Tuning a minibinder against SigE

SigE is an ECF RNA polymerase sigma factor from Bacteroidota. Its binding site here is largely helical, with aromatic and aliphatic patches bordered by charged side chains.

The target sequence, possibly one domain of the protein: MDQQREILDGCRRNDRKSQEELYYAFYPAMFSLCKKFFADEHEILTALNNGMMRVFKNIDQYDPRRGELFNWMYTVIRNACLTMIRDKKPETTQELKENMSDISQYDPFRSSEWDDIFHYLDQLPPATRAVCSLFYLEGFSIKEITKETGMKDGTVKWHLNESRNRLKTIFVKSKEL

The starting 79-residue minibinder: MDIIEEFAEKLRAELEKKARNGERVDISRFRRVSRRYIDSYIDDPQERAIIFNILSVVLLIWIVPLDLFDDDDDDDDDD

The binder's third helix supplies most of the interface, running from target F70 past W114 to F171, and an acidic tail follows it. All structures and binding effects here are computed estimates, untested by experiment. Replacements are always in the binder, and each variant is compared with the baseline, the best design so far.

Q: Would E5P, L60F and D78N strengthen the binder's predicted grip?

A: No, they weaken it greatly, leaving no reliable bound model. Binder L60 nestles against target Y136, L137 and L167, where phenylalanine may fit less well. Proline could also disturb the first helix.

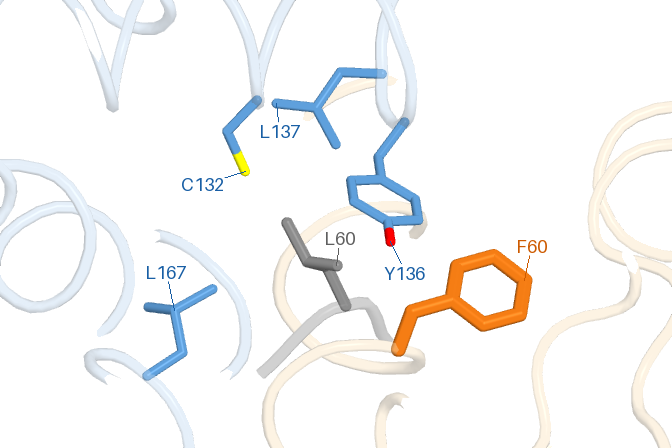
L60F overlaid on the earlier pose near target Y136, L137 and L167, with the old side chain gray, the new one orange and target residues blue. Each close-up shows one of several predicted models, with close polar atoms joined by dashes; the text follows the consensus of the predictions, so the two can differ.

Q: What is the expected outcome of Q46I, V64D and D67W?

A: Probably much diminished binding, with no convincing placement. The replacements remove side chains that hydrogen-bond to target A25's backbone, rest against R164 and form a salt bridge with K168, respectively. Any of these losses could matter.

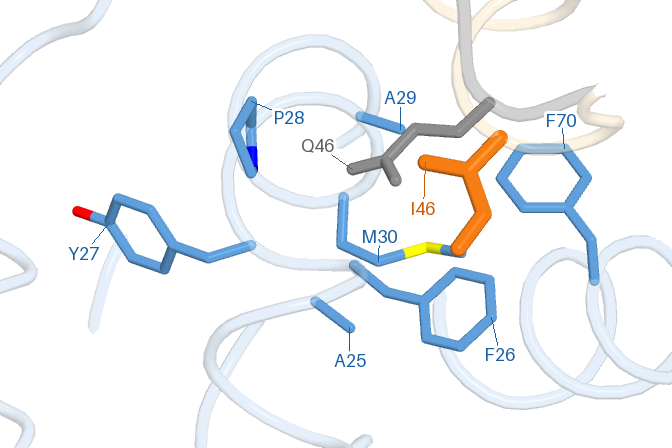
Q46I overlaid on the earlier pose near target A25, F26, A29 and F70.

Q: Is it true that S56N and D72E would leave binding unaffected?

A: No, predicted binding drops sharply, and the binder's position becomes uncertain. Binder S56 only grazes target L137, and D72 skims target F135 and I142, so the contacts don't explain the drop.

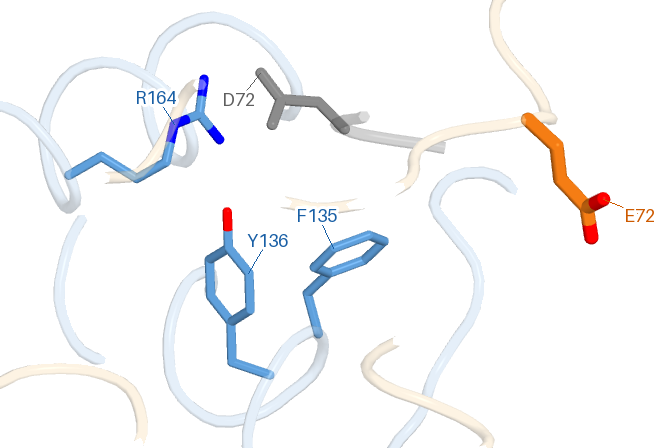
D72E overlaid on the earlier pose near target F135, Y136 and R164.

Q: Is the I4S, I27L, S56A variant tighter or looser than the baseline?

A: Much looser in the model, with no dependable docking. Binder I4 and I27, in the first two helices, touch target W114 and Y136, respectively. Changing them may undermine support for the main helix.

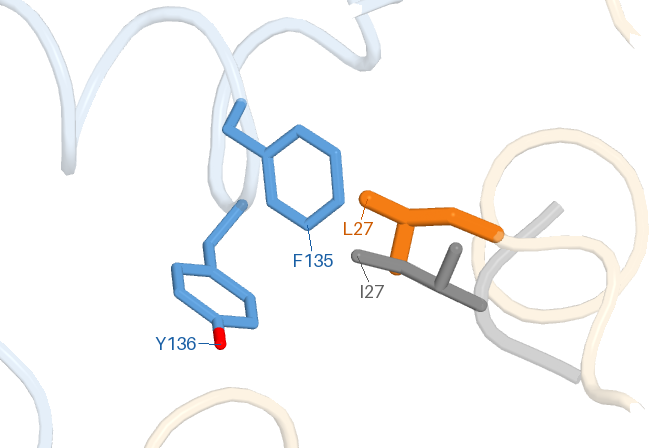
I27L beside target F135 and Y136.

Q: Suppose S56M and V57D are present. Is this a poorer binder?

A: Yes, far poorer by prediction, and no credible complex emerges. Binder V57 sits among target I117, F118 and L121, an oily patch where burying aspartate's charge is probably costly.

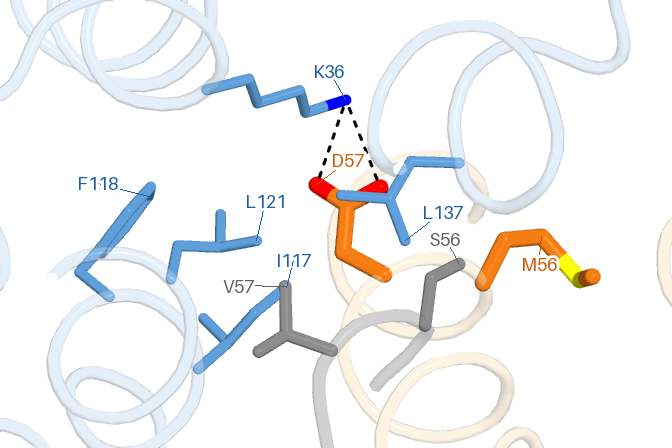
V57D and S56M near target K36, I117, F118, L121 and L137.

Q: Would I54Q and V58A strengthen the grip?

A: Yes, predicted binding improves, and this variant becomes the baseline. Midway along the main helix, Q54 keeps target W114 but gives up F109 and F118, while A58 keeps target I117 and loses W114. Binder I61 gains target I117, and D73 gains target R164. Less hydrophobic bulk may let the helix settle better, though neither replacement is tested alone.

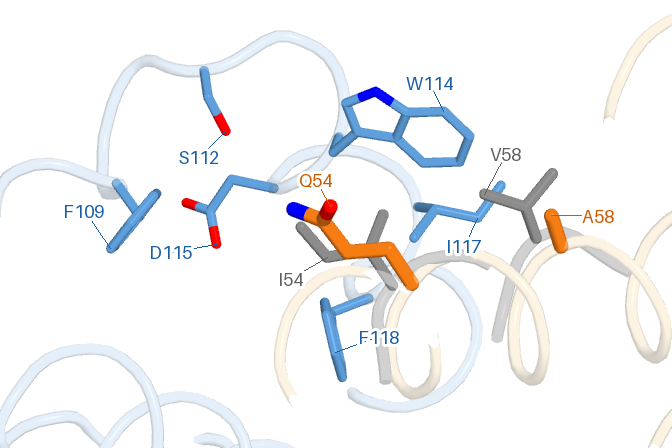
I54Q and V58A near target F109, W114, I117 and F118.

Q: What should we expect from E5S and D77Q?

A: Probably unchanged binding, so neither is kept. Binder S5 only brushes target W114, and tail position 77 has no lasting partner either way. New contacts from binder A8 and L55 to W114 may offset D73's lost salt bridge to target R164.

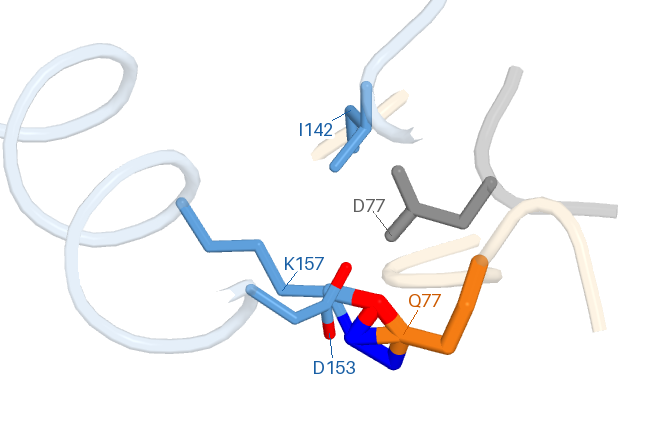
D77Q with target I142, D153 and K157.

Q: Would R31K and L60K leave binding unaffected?

A: No, computed binding falls steeply, without a trustworthy bound arrangement. R31, in the binder's second helix, hydrogen-bonds to the backbone of target Y136 and L137, which lysine may not reproduce. L60K also brings charge to those same hydrophobic residues.

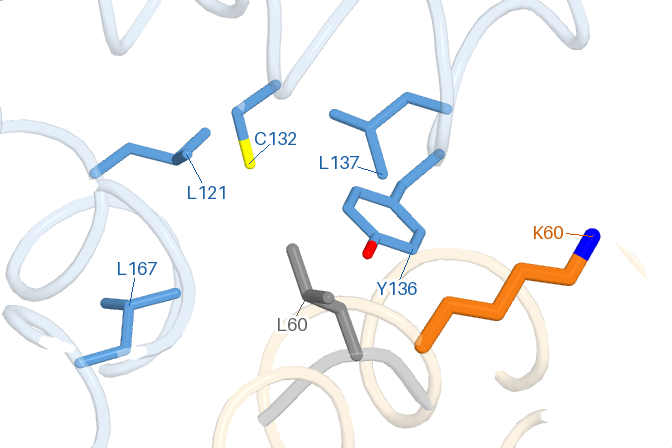
L60K near target Y136, L137 and L167.

Q: Do P45A, L60D and D79N make a tighter or a looser binder?

A: A far looser one is predicted, with its placement unresolved. Binder P45 normally leans on target F70, while D79 has no steady partner. Aspartate in L60's nonpolar niche is a plausible culprit.

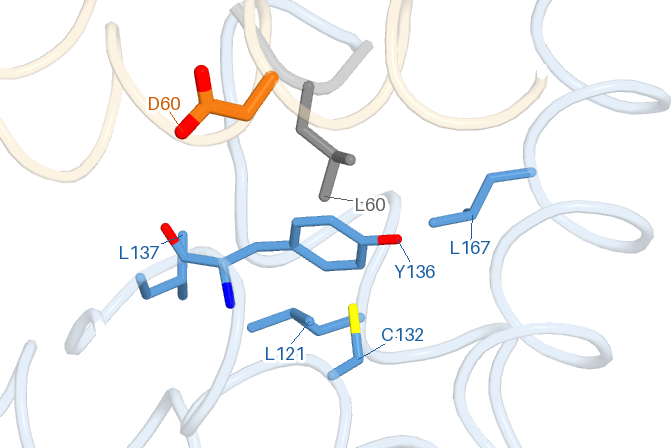
L60D near target Y136, L137 and L167.

Q: Suppose the binder carries Q46D and L55M. Does it become poorer?

A: Yes, much poorer in the model. D46 still touches target F26 and A29, but loses F70 and glutamine's hydrogen bonds to the A25 and A29 backbone. Charge probably suits this nonpolar patch badly. Binder position 55 also loses its faint touch on target W114.

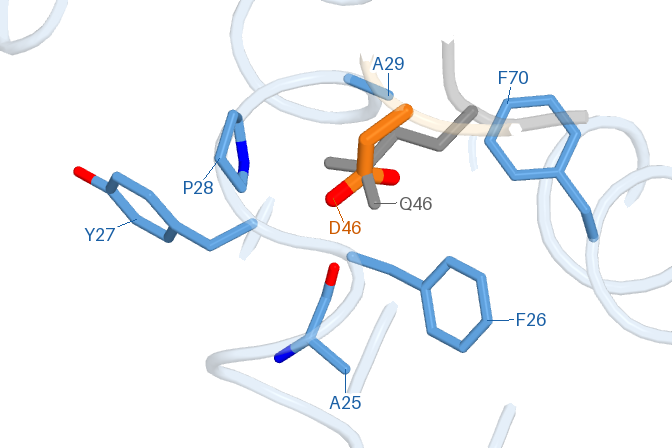
Q46D near target A25, F26, A29 and F70.

Q: Would I50T and D70E tighten the binder's hold?

A: No, the predicted hold weakens. Binder I50 covers target P28, A29 and F109, whereas the smaller, more polar threonine hardly reaches A29. Binder N53 also loses its hydrogen bond to target S32. Tail position 70 stays unengaged.

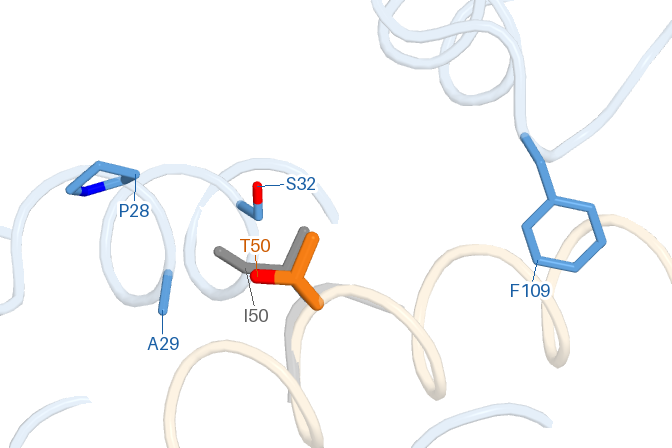
I50T near target P28, A29, S32 and F109.

Q: What is the expected effect of I50L and F52K?

A: Probably greatly diminished binding. Of isoleucine's target partners, L50 retains only A29, suggesting that shape matters alongside greasiness. Binder position 52 makes no lasting contact before or after, and D73 loses its salt bridge to target R164.

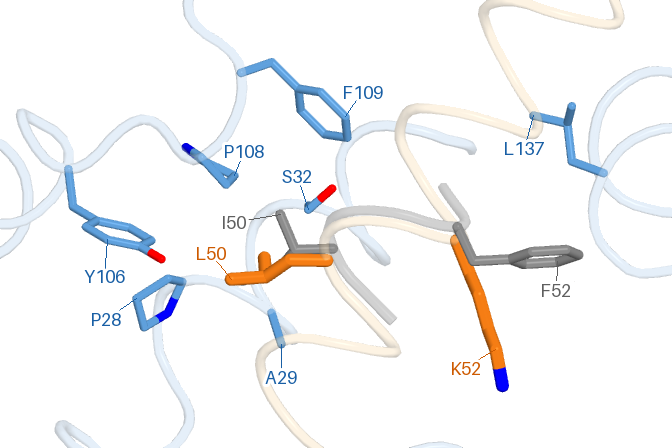
I50L and F52K with target P28, A29 and F109.

Q: Is it true that V64E and D73N make no difference?

A: No, modelled binding drops a long way. Near the main helix's end, E64 keeps target L167 but trades K168 for R164. N73 touches target F135 and gives up the R164 salt bridge. Both that loss and placing charge beside L167 may hurt.

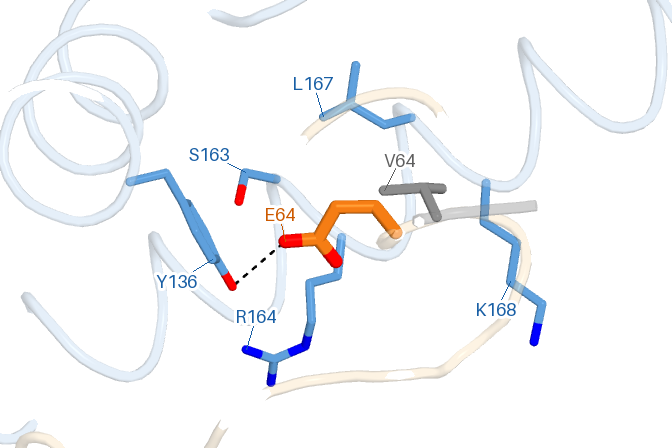
V64E near target R164, L167 and K168.

Q: Relative to the baseline, is the Q46V, N53D, P65Q variant tighter or looser?

A: Much tighter by prediction, making it the new baseline. V46 sacrifices hydrogen bonds to the target backbone but adds P28 to its target partners F26, A29 and F70, a nonpolar setting suited to valine. D53 keeps the hydrogen bond to target S32 and gains a salt bridge with K36, despite the target's like-charged E138 nearby. Q65 touches target F171, as proline does. The new packing and charge pairing plausibly help, but their shares cannot be separated.

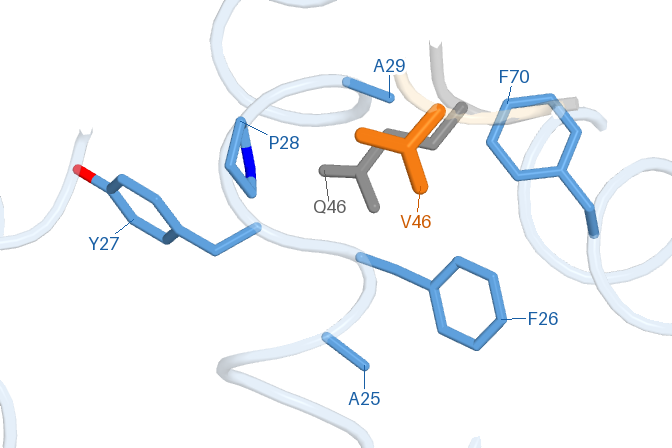
Q46V near target F26, P28, A29 and F70.

Q: Suppose M1L and L55H are added. Is the binder poorer?

A: Yes, it is predicted to be poorer. Binder position 1 stays clear of the interface, and H55 loses only a glancing contact with target W114. The contacts explain little here.

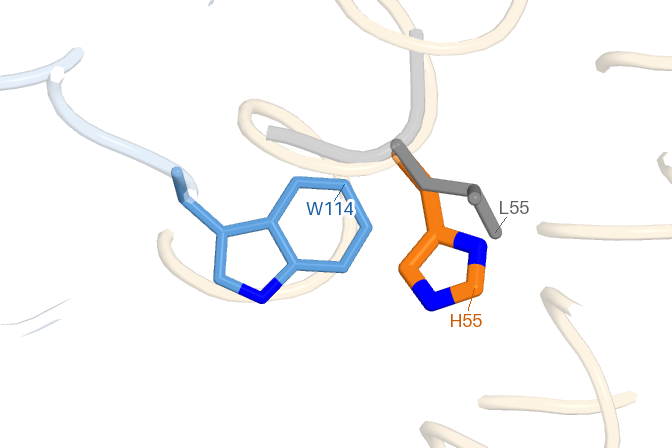
L55H with target W114.

Q: Would I4A and I61L strengthen the grip?

A: No, predicted binding stays roughly level, and the baseline stands. Binder position 4 has no stable contact either way. L61 keeps target Y120 and F171 while exchanging L167 for I117, apparently an even hydrophobic trade.

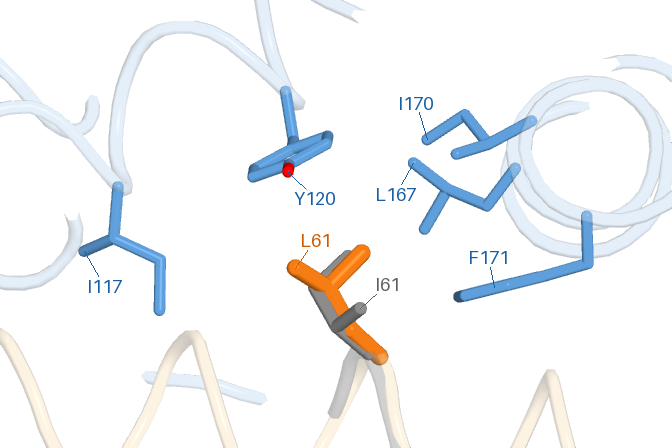
I61L near target I117, Y120, L167 and F171.

Q: What outcome is expected from I51D, D53M and L60F?

A: Probably much weaker binding. M53 touches target S32, K36, F109 and F118 but forfeits the hydrogen bond and salt bridge, which extra packing may not repay. F60 swaps target L137 for C132, and binder position 51 remains off the interface.

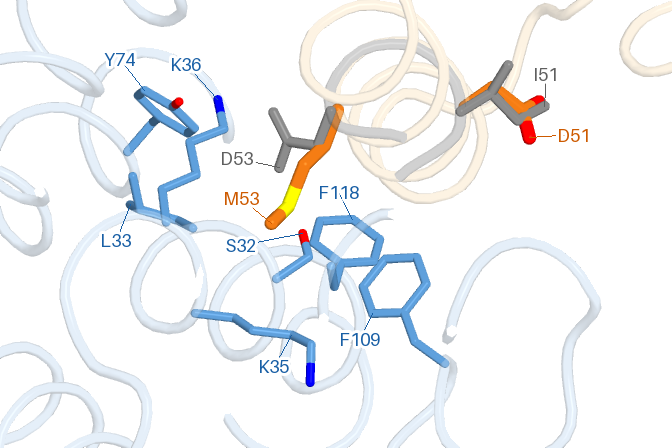
D53M and I51D with target S32, K36, F109 and F118.

The best design overall carries Q46V, N53D, I54Q, V58A and P65Q, and is predicted to bind far better than the start, in a confidently modelled complex. There, binder Q54 also hydrogen-bonds to target D115, and A58 rests against target W114.

Its sequence: MDIIEEFAEKLRAELEKKARNGERVDISRFRRVSRRYIDSYIDDPVERAIIFDQLSVALLIWIVQLDLFDDDDDDDDDD

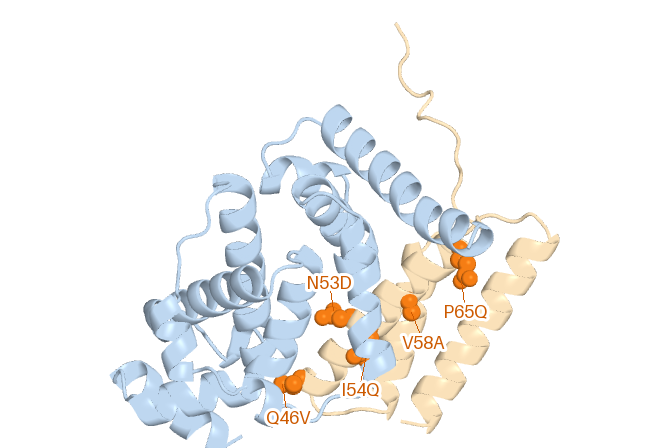
The final complex, with the target pale blue, the binder pale orange and side chains that differ from the start as orange spheres.

For SigE, the predictions favor a long helix with a closely fitted hydrophobic face. That means binder V46 and I50 over the target's P28 and A29 patch, V57 against target I117 and F118, L60 against target Y136, L137 and L167, isoleucine or leucine at 61 beside target Y120, and V64 by target L167. Near target W114, they favor polar Q54 together with small A58.

They also favor charges with partners: binder D53 with target K36, D67 with target K168, and R31 with the backbone of target Y136 and L137. Since every variant combines replacements, single-position lessons remain inferences, but the predictions argue against charge at binder positions 46, 57, 60 and 64, an aromatic ring at 60, and shrinking or reshaping I50.